Interface changes in a minibinder against a bacterial DUF664 protein

The target is a bacterial DUF664 domain-containing protein.

Target sequence: MKPEATTNRRGFIKTTATLATGLTALPAIMMAADRAVEDGIHIIGPKEGFSPQVGTLVSMMNWMRETVLRSVKGMKMEELDYLHDPKSNTIGAMLLHLAATEAYYQGNTFEGLREFKDKAKWSVPMSLGDEGRKIIKGHDLAYYVDILRETREKTLAELRRRDDKWLMTVDPKFFGGQPTNNYCKWFHVVEHESNHNGQIKWIKGRLPGAAGGGD

Starting binder sequence: MSYEDPDSEDYEIVLMFAKSVYADHTGQSFDNEIKEYMPEIIEFAKENGAEDASDAKYAVMRFVEENI

Every structure and every effect on binding here is a computational prediction, not a measurement.

Step 1. With D24→L + G27→N, the binder is predicted to grip the target worse than its parent, the starting design. Binder D24, in helix 1, hydrogen-bonds to target H97, H192 and H196, while loop residue G27 only grazes the surface. The variant cannot be placed reliably. Leucine's inability to bond with the histidines is a likely cause, though either change could contribute.

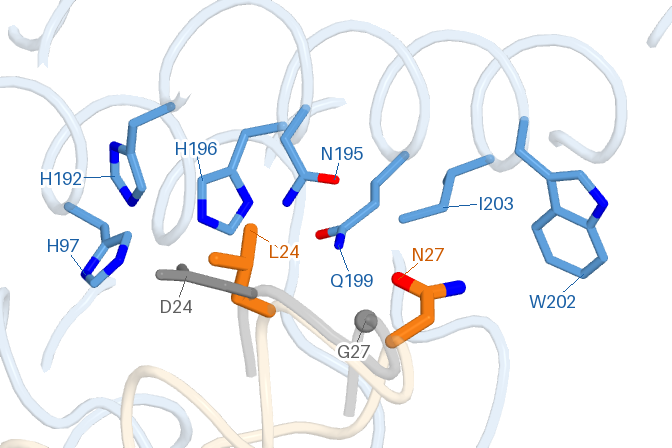
D24→L + G27→N overlaid on the parent's pose near target H97, H192 and H196, with old side chains gray, new ones orange and target residues blue. Throughout, dashed lines are the polar contacts of just the one model drawn; the description keeps to bonds found in a majority of the models.

Step 2. The binder is modified through G27→T + S29→E, and its predicted affinity falls. Binder S29 hydrogen-bonds to target N89, and its backbone bonds to target K87 and R133. No dependable bound structure emerges, but this closely held loop may lack room for larger side chains.

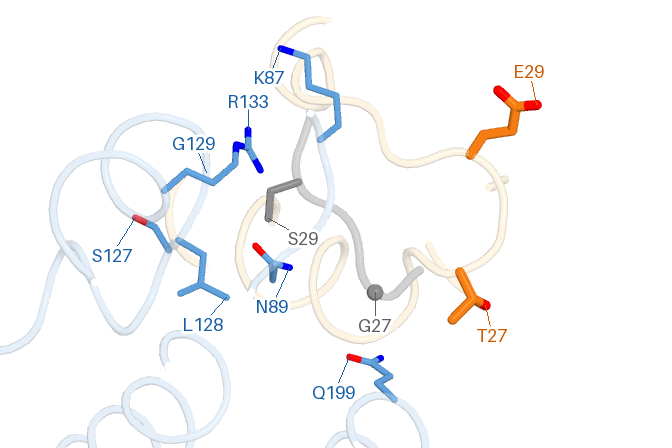
G27→T + S29→E overlaid on the parent's pose near target K87, N89 and R133.

Step 3. If you make S29→D + S54→I, predicted binding goes down. Both serines form hydrogen bonds: S29 to target N89, and S54, in helix 3, to target R114. The new contacts are uncertain, and losing either hydroxyl could matter.

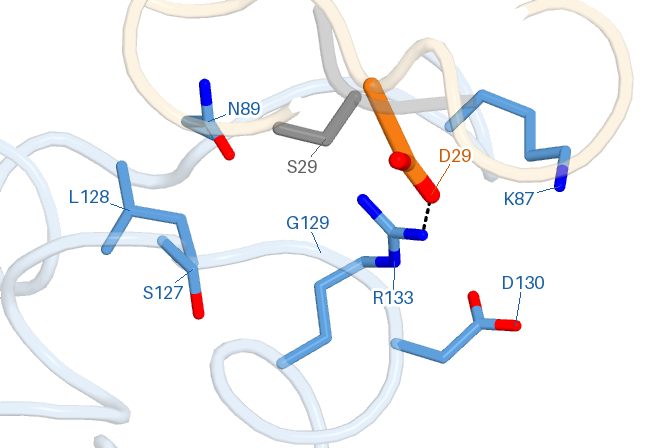
S29→D near target K87, N89 and R133.

Step 4. With S54→Y + Y58→N, the binder is predicted to grip far better. Where serine reached only target R114, Y54 lies against R114 and F174 and hydrogen-bonds to N108 and D171. Binder position 58 trades packing against target F175 and G176 for contact with F174 and a backbone hydrogen bond to G176. Tyrosine's ring and hydroxyl appear to suit the mixed aromatic and polar patch facing position 54. This variant becomes the parent.

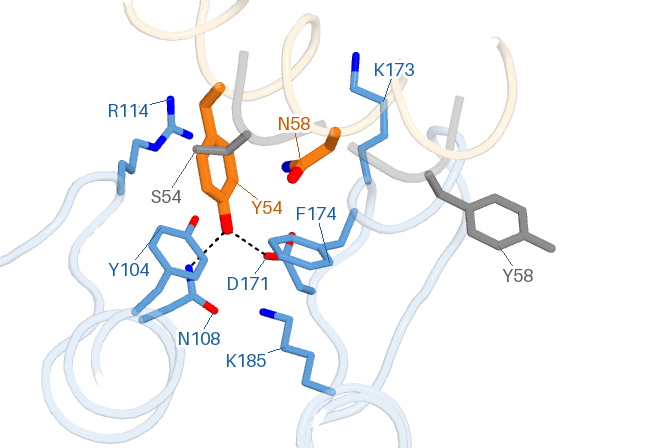
S54→Y + Y58→N near target N108, R114, D171 and F174.

Step 5. The binder takes on S20→A + D52→W, and its computed affinity falls sharply. In the parent, helix 1's S20 hydrogen-bonds to the backbone of target M126, and loop residue D52 forms a salt bridge with target R114. Neither new side chain can make those bonds, a plausible cost, although the variant's placement is unresolved.

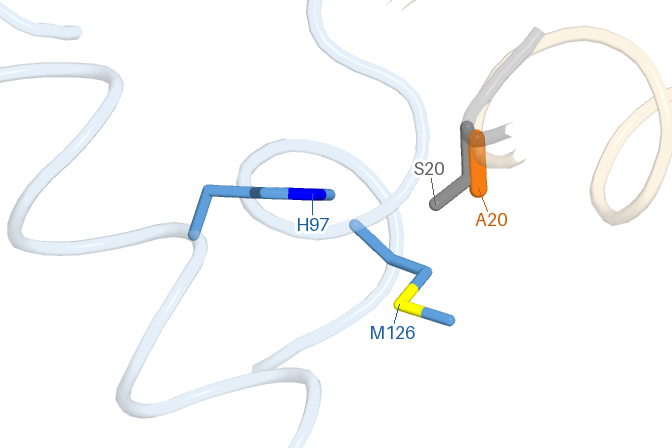
S20→A overlaid on the parent's pose near target H97 and M126.

Step 6. If you make K19→M + A23→L in helix 1, modelled binding drops steeply. Binder K19 rests against target S127, and A23 brushes target N89, L128, H196 and Q199. Leucine may crowd a space that suits alanine, but there is no trustworthy bound structure to confirm this.

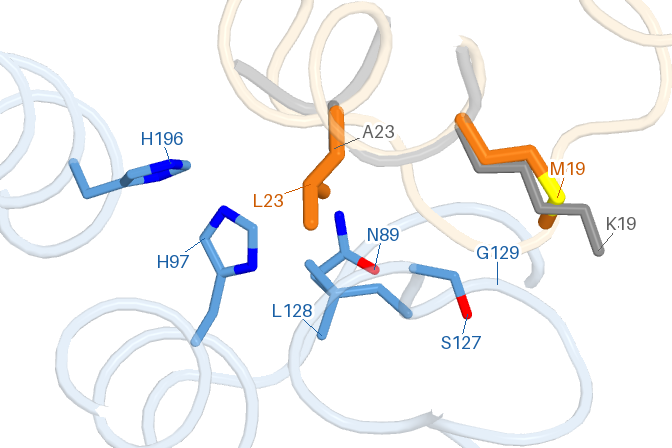
K19→M + A23→L overlaid on the parent's pose near target S127, L128 and H196.

Step 7. With K57→W + R62→H in helix 3, the predicted grip is far worse. Binder K57 hydrogen-bonds to target Y104, and R62 leans on target G176. Rigid rings may fail to follow these long, flexible side chains, though where they would settle is unclear.

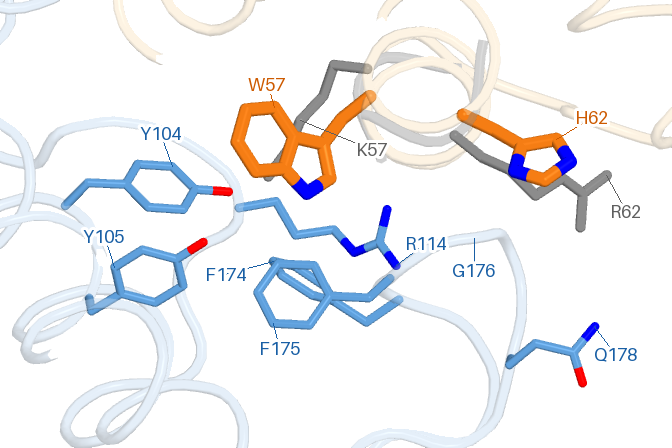
K57→W + R62→H near target Y104, F175 and G176.

Step 8. The binder is altered by M16→H + D31→F, and its expected affinity falls a long way. Helix 1's M16 nestles against target F116, S123 and M126, while helix 2's D31 hydrogen-bonds to the backbone of target D130. The variant finds no convincing placement. Histidine may be too polar for that largely greasy patch, and phenylalanine cannot replace the aspartate's bond.

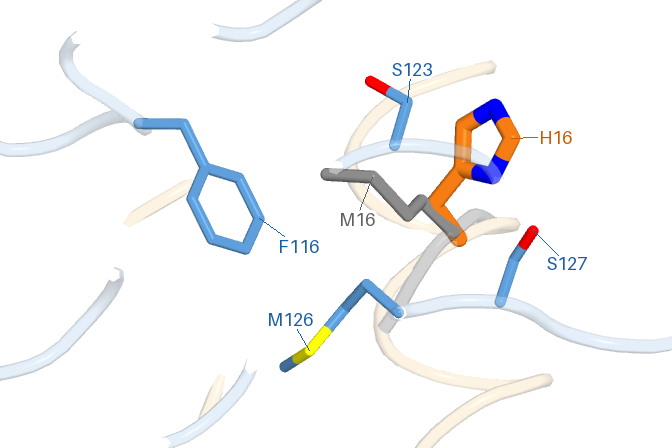
M16→H overlaid on the parent's pose near target F116, S123 and M126.

Step 9. If you make Q28→Y, predicted binding goes up. The parent's glutamine only skims the target loop opposite it, whereas tyrosine packs against that loop's H84, D85, K87 and S88. This lone change accounts for the gain, probably because a broad ring covers the loop better than a flexible amide. It is carried forward.

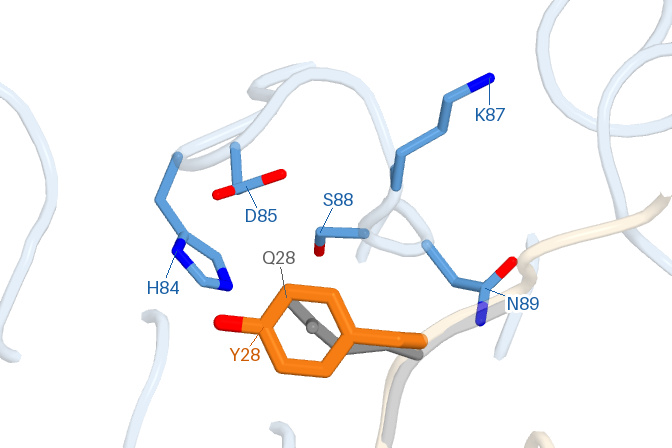
Q28→Y near target H84, D85, K87 and S88.

Step 10. With V21→W + N32→E, the binder is predicted to grip better. Neither old residue touches the target consistently. Now W21 reaches from helix 1 to target F175 and H188, and E32 in helix 2 forms a salt bridge with target K87, despite the nearby negative charge of target D130. Either gain may offset the loss of binder S20's hydrogen bond to target M126. Both changes join the parent.

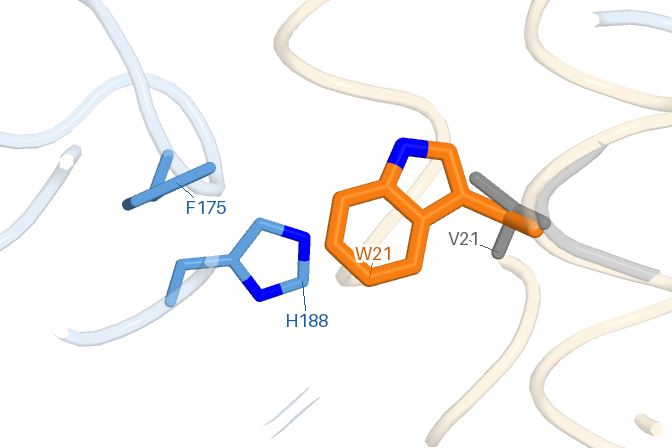
V21→W near target F175 and H188.

Step 11. The binder is modified through D31→N + E51→D, and its predicted affinity falls. Binder N31 keeps the bond to target D130's backbone, removes a like-charge pairing and adds a hydrogen bond to target E131. Binder loop position 51 goes from grazing target K173 to forming a salt bridge with it. These contacts look favorable and do not explain the result.

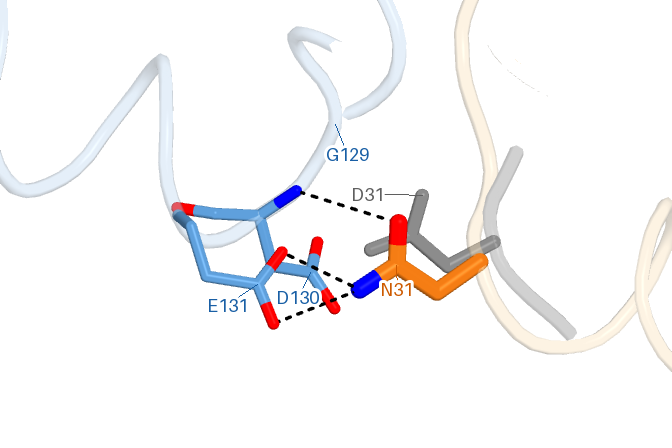
D31→N near target G129, D130 and E131.

Step 12. If you make Y54→D + N58→S, computed binding goes far down. Binder D54 forms a salt bridge with target R114 but gives up N108, D171 and F174, and binder D52 loses its own bridge to R114. Binder S58 keeps the asparagine's contacts and adds a bond to target F174's backbone, so the missing tyrosine is the more visible cost.

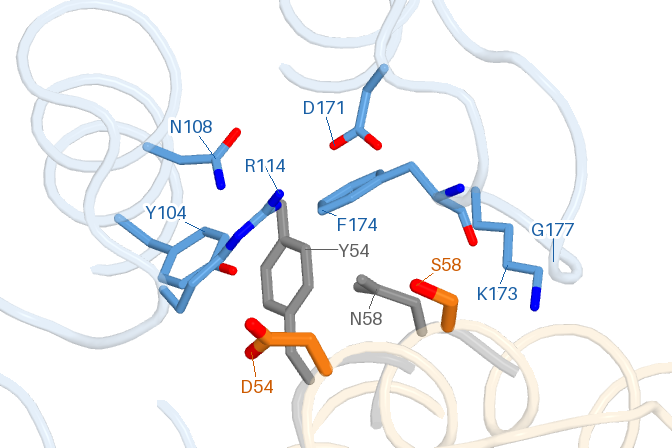
Y54→D + N58→S near target N108, R114, D171 and F174.

Step 13. With Y28→F + E32→L, the modelled grip is worse. Phenylalanine covers the same target loop residues as tyrosine, but leucine loses the salt bridge to target K87 and finds no lasting contact. That points to the glutamate, though a role for the tyrosine hydroxyl cannot be excluded.

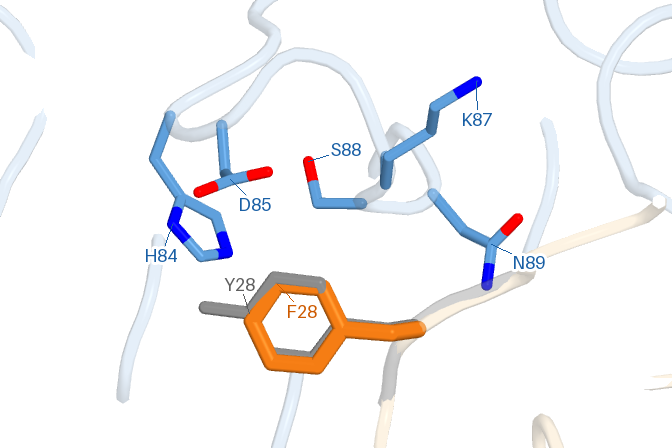
Y28→F near target H84, D85, K87 and S88.

Step 14. The binder receives Y54→D alone, and its predicted affinity falls. Aspartate again pairs with target R114 in place of binder D52, which apparently cannot repay the tyrosine's packing and hydrogen bonds. The drop is smaller than in step 12, suggesting that N58→S also did harm there.

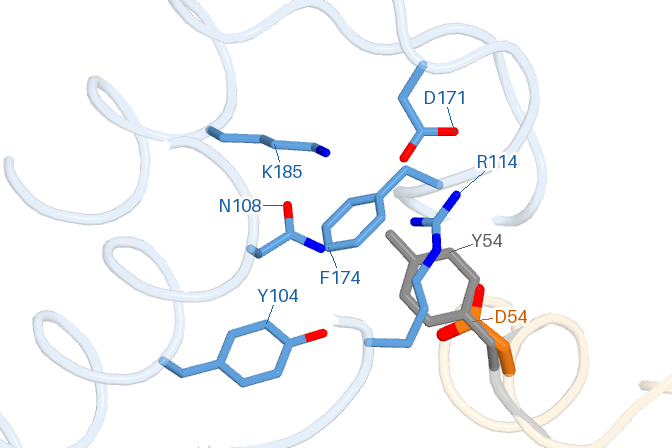
Y54→D near target N108, R114, D171 and F174.

Step 15. If you make Y28→S + Y54→D, expected binding drops steeply. Binder D54 behaves as before, while S28 merely brushes target K87, S88 and N89. The loss exceeds that from Y54→D alone, probably because serine is too small to cover the loop.

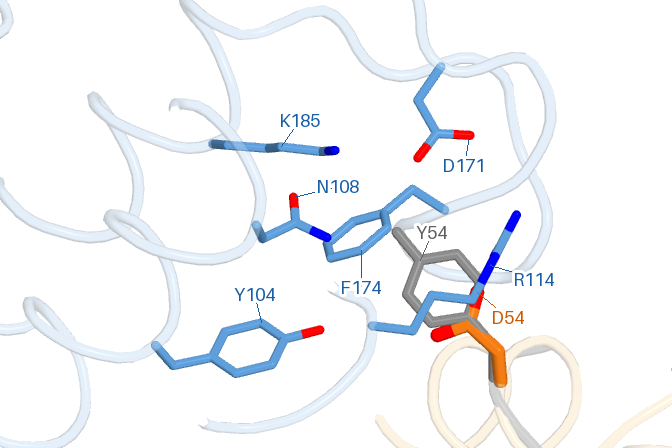
Y54→D near target Y104, N108, R114 and F174.

Step 16. With Y28→L + Y54→D, the binder is predicted to grip far worse. Binder L28 retains target K87 and S88 but misses H84 and D85, and binder D54 touches target R114 without a salt bridge. Set beside step 14, this suggests that hydrophobicity alone does not replace the ring at position 28.

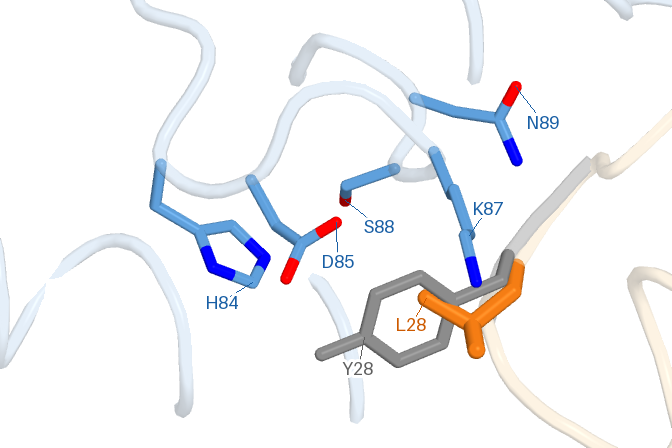
Y28→L near target H84, D85, K87 and S88.

The best design overall comes from step 10. It carries V21→W + Q28→Y + N32→E + S54→Y + Y58→N and is predicted to bind far better than the start.

Final binder sequence: MSYEDPDSEDYEIVLMFAKSWYADHTGYSFDEEIKEYMPEIIEFAKENGAEDAYDAKNAVMRFVEENI

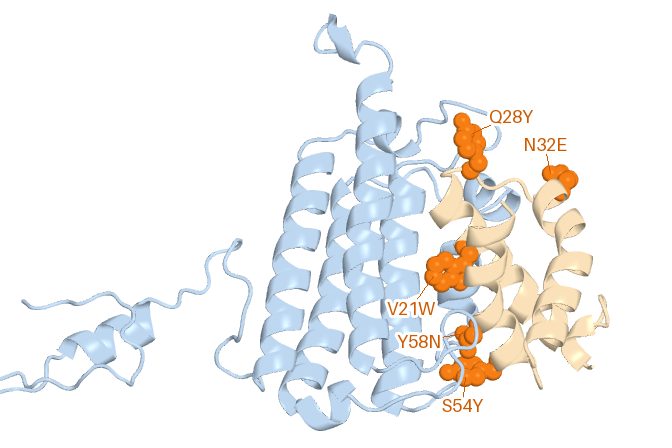
The final complex, with the target pale blue, the binder pale orange and side chains that differ from the start as orange spheres.

The predictions most clearly favor aromatic side chains at two binder positions: tyrosine at 54, to pack against target R114 and F174 and bond to N108 and D171, and a ring at 28, preferably tyrosine, to cover the target loop from H84 to S88. With evidence only from paired changes, they also favor binder W21 against target F175 and H188, binder E32 opposite target K87, and binder N58 beside target F174 and G176.

They further favor keeping the binder's D24 at the target's histidine cluster, hydrophobic M16 against target F116 and M126, small residues at 20, 23, 27 and 29, and the polar contacts of binder D31, D52, K57 and R62, though none of these is tested alone. They argue against adding bulk at those small positions, removing the rings at 28 and 54, and assuming that an extra salt bridge or hydrogen bond must improve a design.